Fitting a minibinder to an acetyltransferase

How can a small helical protein hold a surface where oily rings lie beside charged groups? This site mixes tryptophans and tyrosines with glutamates, arginines and loop backbone. Covering the rings is favorable, but a polar group stripped of water needs a new partner.

The target is ribosomal protein S18-alanine N-acetyltransferase from an Armatimonadota bacterium. Every structure and outcome here is a computed estimate, and none has been measured.

Target sequence: MIFTDFIAEPIRVSLDEITIRTMRASDIETVAKLQRESFSKVETWSPQSYVTELANKSAAYLVAVHQERVVGFGGIWTVMDEVHITIIGVSLAYRGNKIGDLLLSELLIASWGMGATRATLEVRETNDAAQKLYRKYGFIHVAIRKAYYSDNGENADILWINDMLDPAWRDLFARNRAALGRE

Starting binder, 72 residues: MKKINKEMKENIALILEKAKDNPQYIGVAWRYGELLEEEAETNKDDDPEYAEELLKLAAELKAAEERRAKEQ

Computed backbone of the complex, before any changes:
């Protein structure tokens, strides 16, 4: 995730201890802090931006909660029949517990209720952990947008799920959910 | 002849406004621009005026990155 991150002792939790719920206005301060820990400044949203996102009917925002503490978050926009994964972040101390996996799977489920049958996202080409997670969920590489990230000029890989109604994809998703202990 | 409906116009305006302050919305704007280009291609023979209007909006959406960078 972060190239120069130094974690002395990651926290180990079972996913049974993690609750996924809708983001609330009271979560924004913690979410903004988590975002600053994991993302570059150019990718960090202002608190006001989160306020407007929570009111947006085309968007959905989720948090992952452990013992009443927000330890992860993610968001989507659905436009027409396509969901765009805008952000997924997990507390550095909680990495390695598959919380990002759980968040991604829950965001995709939320997108189905919003009418999505296709998915898209951008990811740094050097973000190996995120790239692996997205490929696990059947995202395929379709393009490169050069110099997309203004902080260091890094390219973005554009990844798609072409059809979330495809039975093979549905089977893949179900297996991933079962591996998380979810239905 | 098709027209760009109210919901589509509202979504475009909101995406452009959010892209001013939210870098992740530059990607959203770009992708929506691509979807409008696909819709324009589908309609170019049957409704060229509609297709041209879609292409103009797509260009606005795809230009969002350049406008944000200039405003610091």
């Amino acid at each position: 995730m972060i190239f120069t991150d130094f974690i002395a002792e990651p926290i180990r939790v079972s996913l049974d201890e993690i609750t996924i719920r809708t983001m609330r206005a009271s979560d924004i301060e913690t979410v903004a802090k988590l975002q600053r820990e994991s993302f570059s400044k150019v990718e960090t949203w202002s608190p006001q931006s989160y306020v407007t996102e929570l009111a947006n009917k085309s968007a959905a925002y989720l948090v992952a909660v452990h013992q009443e503490r927000v330890v992860g978050f993610g968001g989507i926009w659905t436009v027409m029949d396509e969901v765009h994964i805008t952000i997924i972040g997990v507390s550095l101390a909680y990495r390695g517990n598959k919380i990002g996996d759980l968040l991604l799977s829950e965001l995709l489920i939320a997108s189905w209720g919003m009418g999505a049958t296709r998915a898209t996202l951008e990811v740094r080409e050097t973000n190996d952990a995120a790239q692996k997670l997205y490929r696990k969920y059947g995202f395929i590489h379709v393009a490169i947008r050069k110099a997309y990230y203004s902080d260091n000029g890094e390219n973005a890989d554009i990844l798609w799920i072409n059809d979330m109604l495809d039975p093979a994809w549905r089977d893949l998703f179900a297996r991933n959910r079962a591996a998380l202990g979810r239905e | 002849m098709k027209k760009i409906n109210k919901e589509m116009k509202e979504n475009i305006a909101l995406i452009l406004e959010k892209a001013k302050d939210n870098p992740q919305y530059i990607g959203v704007a770009w992708r929506y621009g691509e979807l409008l280009e696909e819709e324009a291609e589908t309609n170019k023979d049957d409704d060229p005026e509609y297709a041209e209007e879609l292409l103009k909006l797509a260009a606005e959406l795809k230009a969002a990155e350049e406008r944000r960078a200039k405003e610091q």

The binder engages mainly through its first two helices. Each trial is compared with the reference, the best design so far.

Does p.Ile15Ser + p.Tyr25Val improve binding to the target?

Result: No, predicted binding worsens, and the binder has no reliable placement. In the reference, binder Ile15 and Tyr25 both rest against target Trp77, and Tyr25 also contacts Trp45 and hydrogen-bonds to Glu53 and Trp77. Shrinking both probably leaves the tryptophans poorly covered.

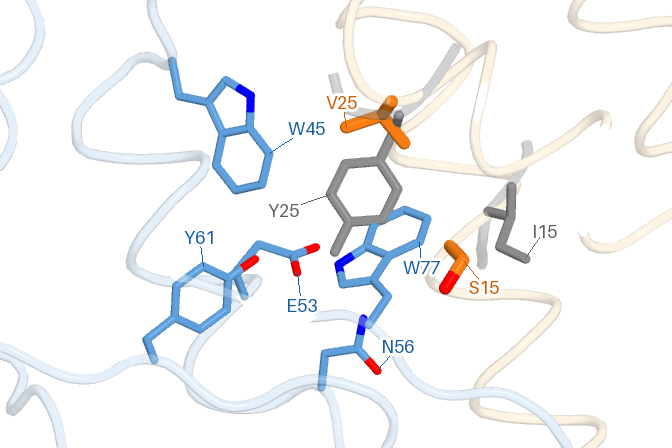
p.Ile15Ser + p.Tyr25Val near target Trp45, Glu53 and Trp77, with old side chains gray, new ones orange and target residues blue. Each close-up shows one of several predicted models, with close polar atoms joined by dashes; the text follows the consensus of the predictions, so the two can differ.

Does p.Ile26Thr + p.Glu65His raise, lower or preserve binding?

Result: It lowers predicted binding, leaving the pose uncertain. Binder Ile26, in helix 2, and Glu65, in helix 3, only graze the target loop around Tyr148. Such light contacts do not explain the loss.

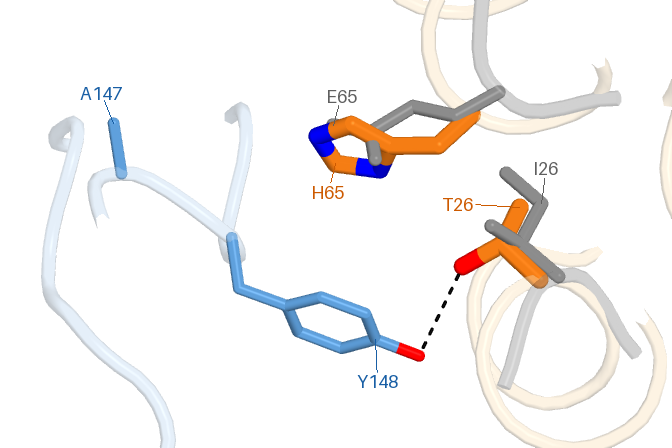
p.Ile26Thr + p.Glu65His beside target Ala147 and Tyr148.

Would p.Leu14Val + p.Glu65Arg strengthen the binder's grip?

Result: No, the modelled grip weakens, and no dependable complex emerges. Binder Leu14, in helix 1, leans on target Trp77, which a shorter valine may not reach. The charge reversal at position 65 could also contribute.

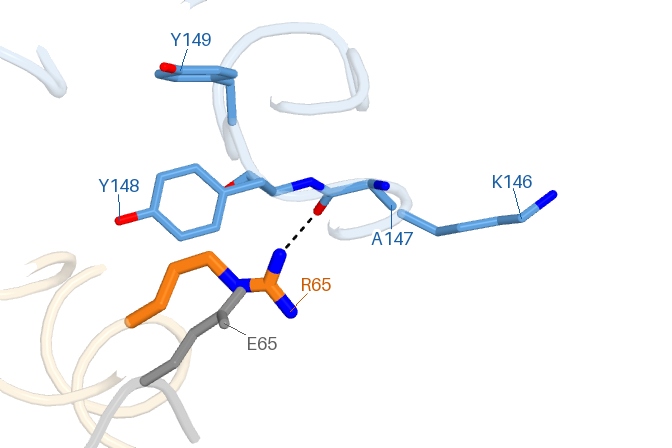
p.Glu65Arg near target Lys146, Ala147, Tyr148 and Tyr149.

What happens to binding with p.Asp21Glu + p.Ile26Phe?

Result: Predicted binding is roughly unchanged. Binder Glu21 brushes target Ser49, Phe26 makes fuller contact with Tyr148, and Leu14 picks up Asn56. However, binder Gln24 loses its hold on target Glu43, so gains and losses may cancel. The reference stands.

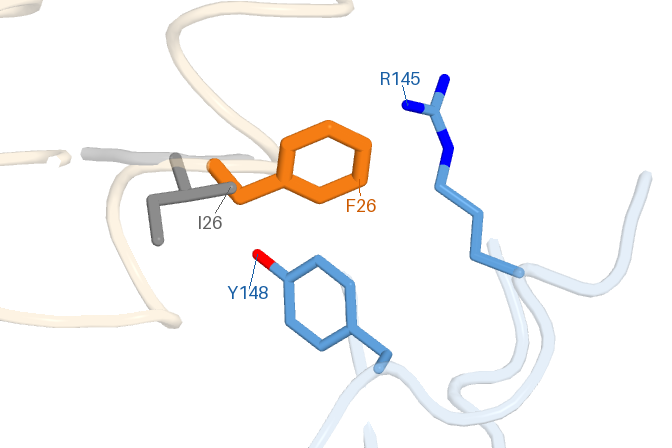
p.Ile26Phe with target Arg145 and Tyr148.

Is p.Val28Arg a gain-of-affinity substitution?

Result: No, expected affinity falls, and the placement becomes unreliable. Binder Val28 sits midway along helix 2, against His84 on a target strand. A long, charged side chain plausibly fits badly where a compact, nonpolar one sat.

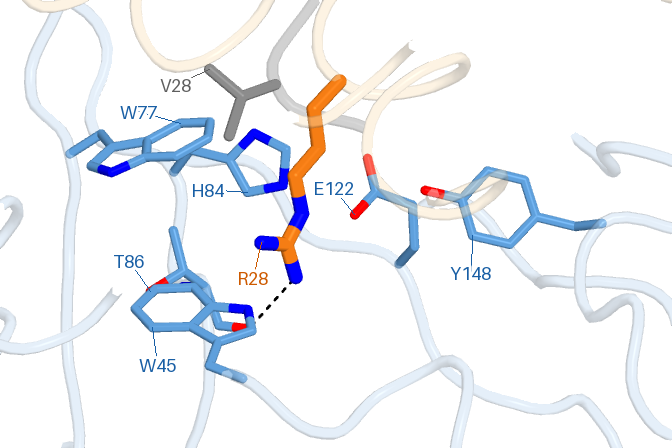
p.Val28Arg among target Trp45, Trp77, His84 and Thr86.

Does p.Ile15Phe + p.Arg31Asp improve binding?

Result: No, the prediction is roughly neutral, but the binder docks differently. Binder Arg31 had formed a salt bridge with target Glu82 and lain against Thr120 and Trp160, whereas Asp31 meets Lys57. Binder Phe15 leaves target Trp77 for Ile109, Ala110, Trp112 and Gly113. This tie therefore cannot show that the original interface tolerates either mutation, and neither is kept.

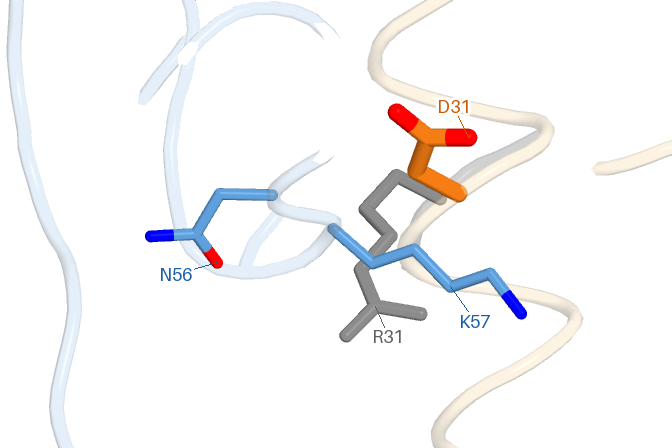
p.Arg31Asp near target Asn56 and Lys57, with the old binder laid onto the new pose.

Does p.Gly27Pro + p.Glu65Lys raise, lower or preserve binding?

Result: It lowers computed binding, with no settled pose. The backbone of binder Gly27 hydrogen-bonds to target Tyr148. Proline adds a ring and removes the backbone NH, which could disturb both that contact and helix 2, though Lys65 may share responsibility.

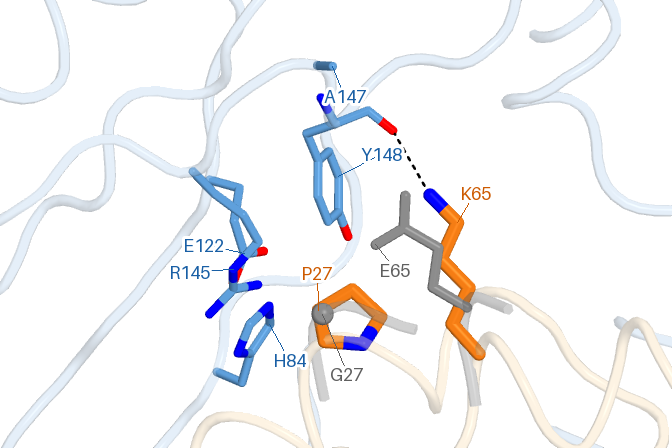
p.Gly27Pro + p.Glu65Lys near target His84, Arg145 and Tyr148.

Would p.Asp21Arg + p.Leu35Arg tighten the grip?

Result: No, the predicted grip loosens and the docking is uncertain. Binder Asp21 has no steady partner, while Leu35 rests on target Met80. Replacing that oily contact with a charge may be costly, but the mutations are not tested separately.

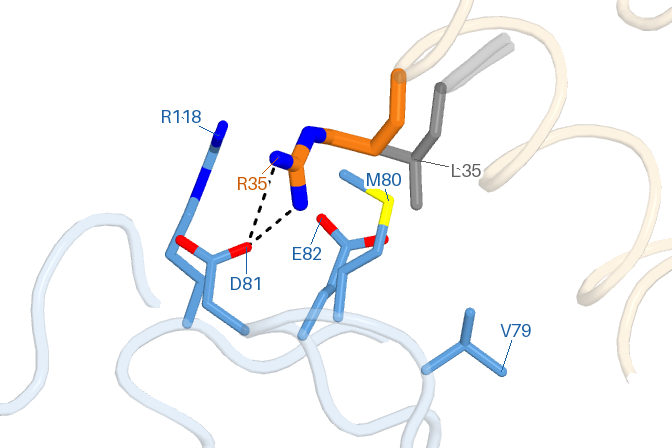
p.Leu35Arg beside target Val79, Met80, Glu82 and Arg118.

What happens if we choose p.Ile15Ser + p.Arg31Glu?

Result: Binding is predicted to weaken, without a trustworthy pose. In the original arrangement, binder Ser15 would offer target Trp77 little nonpolar surface, and Glu31 would face Glu82 with a like charge. Either could matter.

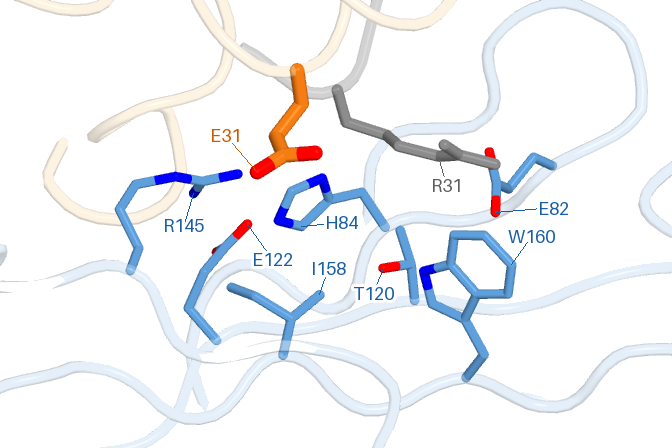
p.Arg31Glu near target Glu82, Thr120 and Trp160, with the variant laid onto the earlier design's pose.

Is p.Gln24Phe + p.Gly27Ser a gain-of-affinity change?

Result: No, modelled affinity drops, and the binder finds no clear position. Binder Gln24 hydrogen-bonds to target Trp45 and the backbone of Glu43, which a phenylalanine side chain cannot do. Serine may also crowd the close approach of binder position 27 to target Tyr148.

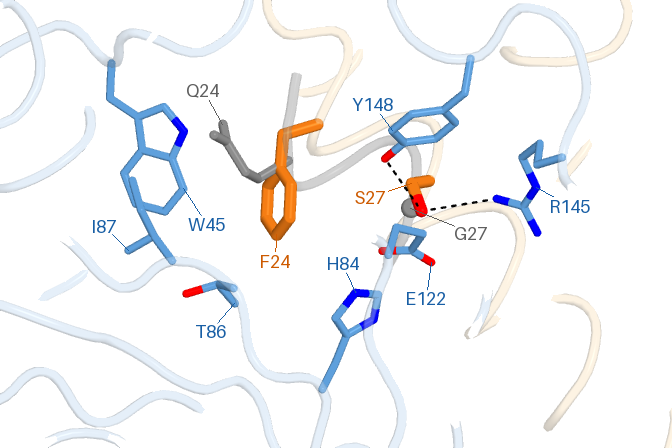
p.Gln24Phe + p.Gly27Ser among target Trp45, Thr86 and Tyr148.

Does p.Tyr32Glu improve binding?

Result: No, it makes predicted binding worse and the pose doubtful. Binder Tyr32, in helix 2, covers target Val79. This lone mutation suggests that the nonpolar patch suits a ring better than a water-loving carboxylate.

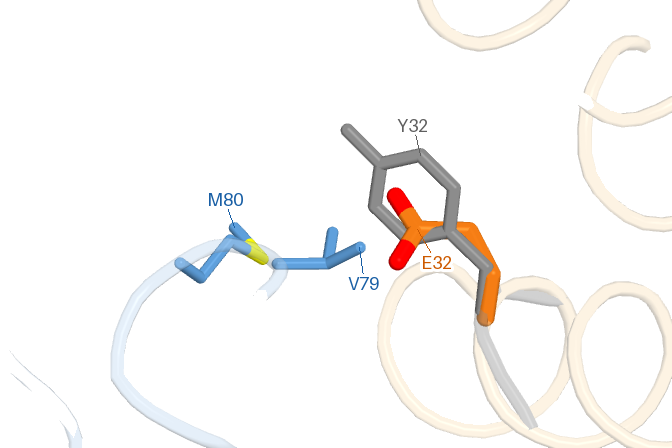
p.Tyr32Glu near target Val79 and Met80, with the variant laid onto the earlier design's pose.

Does p.Asn11Arg + p.Val28Ala raise, lower or preserve binding?

Result: It lowers expected binding, with no convincing placement. Binder Asn11 only skims target Ser58, while Val28 contacts His84. Alanine may leave a gap there, or arginine may be too bulky at position 11.

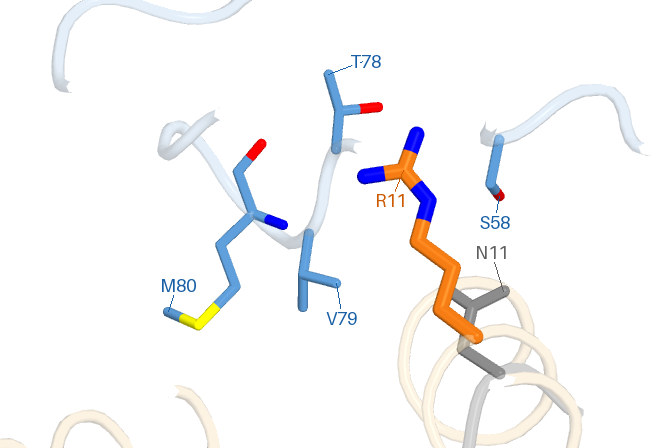
p.Asn11Arg near target Ser58, Thr78, Val79 and Met80.

Would p.Pro23Gln strengthen the grip?

Result: Yes, predicted binding strengthens greatly. Binder Pro23, at the start of helix 2, simply rested against target Val42 and Glu43. Gln23 keeps those contacts, forms a backbone-to-backbone hydrogen bond with Val42, and reaches target Tyr148, Tyr149 and Ser150, hydrogen-bonding to Tyr148 and Ser150. Nearby, binder Lys18 and Asn22 gain hydrogen bonds to target Ser49 and Trp45, respectively, although Arg31 leaves Thr120.

Glutamine supplies a backbone NH and a side-chain amide, both missing from proline, and these probably let it tie together both flanks of the site. This design becomes the reference.

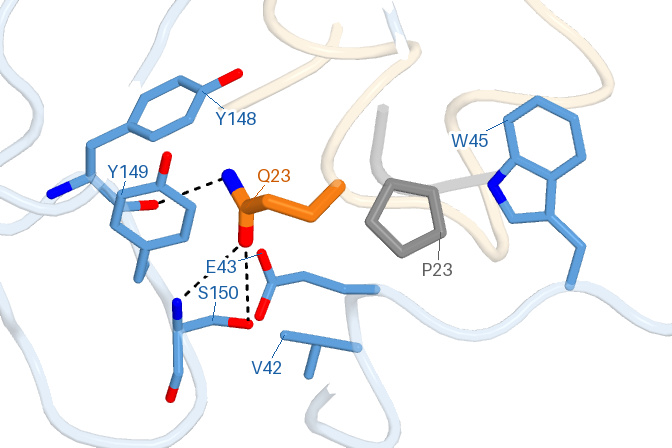
p.Pro23Gln among target Val42, Glu43, Tyr148, Tyr149 and Ser150.

What happens to binding with p.Ile15Leu + p.Tyr25Phe?

Result: Predicted binding improves. Binder Leu15 still meets target Trp77. Phe25 keeps the ring contacts with target Trp45, Glu53 and Trp77, while giving up the hydrogen bonds that Tyr25 now makes to Glu53, Tyr61 and Trp77. Binder Val28 gains contact with Trp77 as Leu14 loses it, and Leu35 moves from target Met80 to Val79.

The hydroxyl thus seems dispensable, and the nonpolar surfaces may fit better, though neither mutation can claim the credit alone. Both join Gln23 in the reference.

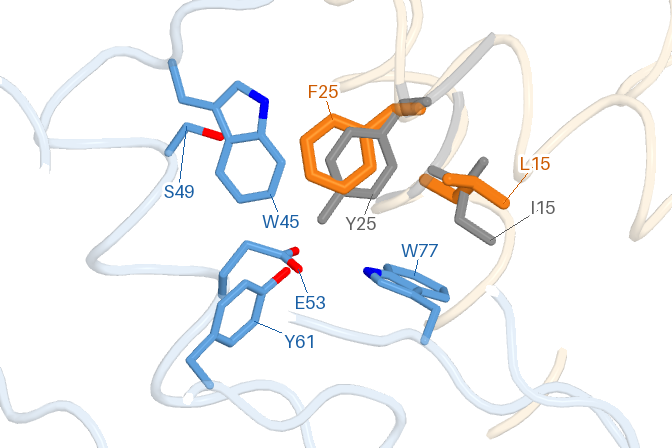
p.Ile15Leu + p.Tyr25Phe near target Trp45, Glu53, Tyr61 and Trp77.

Is p.Val28Arg + p.Trp30Met a gain-of-affinity change?

Result: No, computed affinity falls sharply. Binder Arg28 trades contact with target His84 for a salt bridge to Glu53 and a hydrogen bond to Tyr61. Met30 touches target Arg145, as Trp30 did. Meanwhile, binder Asn11 loses target Ser58 and Trp77, and Leu14 loses Asn56, suggesting that helix 1 is disturbed.

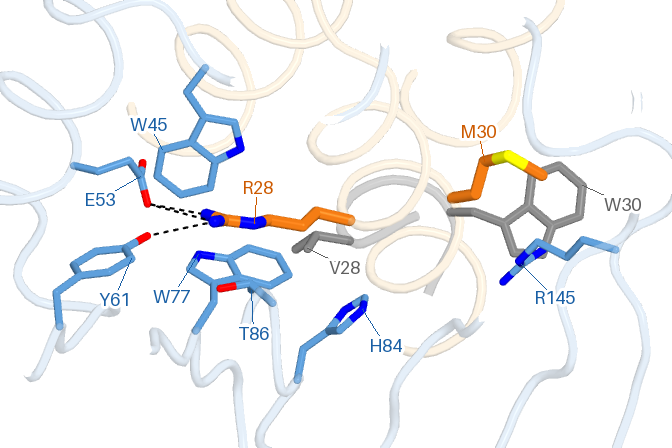
p.Val28Arg + p.Trp30Met with target Glu53, Tyr61, Trp77 and Arg145.

Does p.Arg68Phe improve binding?

Result: No, it is predicted to be roughly neutral. Binder Arg68, in helix 3, lightly touches target Tyr148 and Ser150, while Phe68 settles against Val42 and Ser150. Extra contact at this edge apparently adds little, and the mutation is not kept.

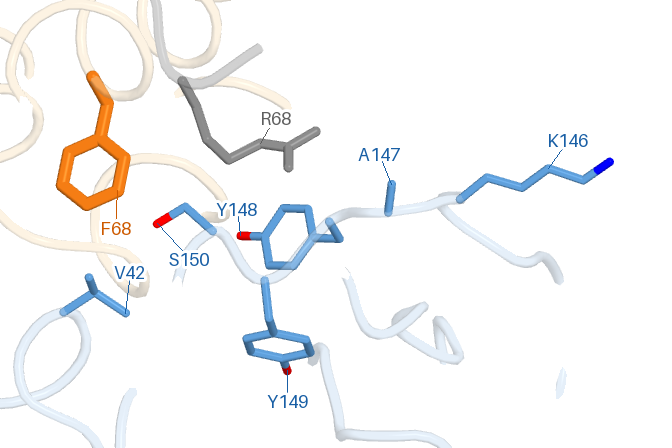
p.Arg68Phe near target Val42, Tyr148 and Ser150.

Does p.Val28Arg alone raise, lower or preserve the current reference's binding?

Result: It lowers predicted binding greatly, so the previous large loss does not require Met30. Binder Arg28 again leaves target His84 and bonds with Glu53 and Tyr61. Despite some new contacts elsewhere, binder Asn11 loses target Trp77, Leu14 loses Asn56, and Lys18 loses its bond to the Ser49 backbone. The new salt bridge probably cannot repay the cost of burying a charge and unsettling helix 1.

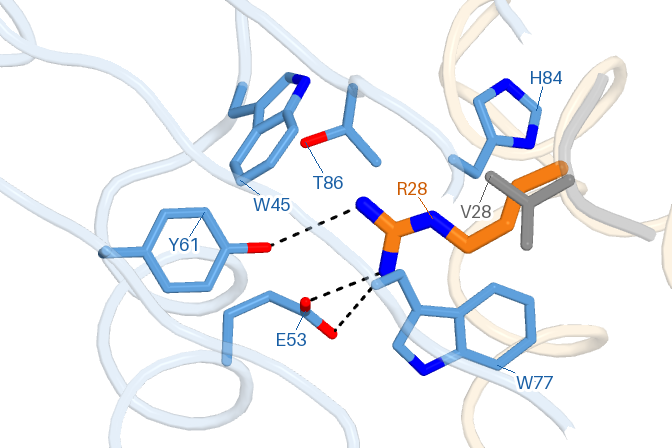
p.Val28Arg among target Glu53, Tyr61, Trp77 and His84.

The best design carries p.Ile15Leu + p.Pro23Gln + p.Tyr25Phe. Its interface is modelled with confidence, and its predicted binding is far better than at the start.

Final binder: MKKINKEMKENIALLLEKAKDNQQFIGVAWRYGELLEEEAETNKDDDPEYAEELLKLAAELKAAEERRAKEQ

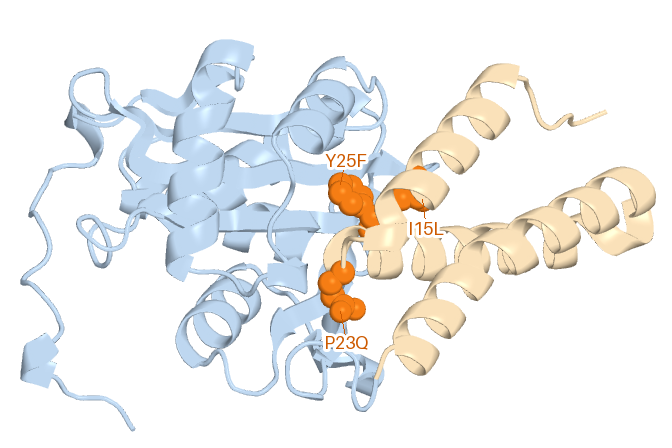
The final complex, with the target pale blue, the binder pale orange and side chains that differ from the start as orange spheres.

What, then, does this target want? The predictions most clearly favor glutamine at binder position 23, bonding to target Val42 and the loop from Tyr148 to Ser150. They favor nonpolar cover for target Trp77 from binder Leu15, Phe25 and a compact Val28, with Tyr32 and Leu35 over target Val79.

Around that center, the favored design retains binder Gln24 for hydrogen bonds to target Glu43 and Trp45, a small Gly27 beside Tyr148, and Trp30 against Arg145. Binder Lys18 and Arg31 supply positive charges to target Glu53 and Glu82, respectively. These roles rest on modelled contacts and, at most, paired mutations.

The predictions argue against arginine at position 28 and glutamate at 32 and, less firmly, against shrinking the side chains around target Trp77. They give little reward for added rings at the edge, and none for a salt bridge that disrupts the surrounding fit.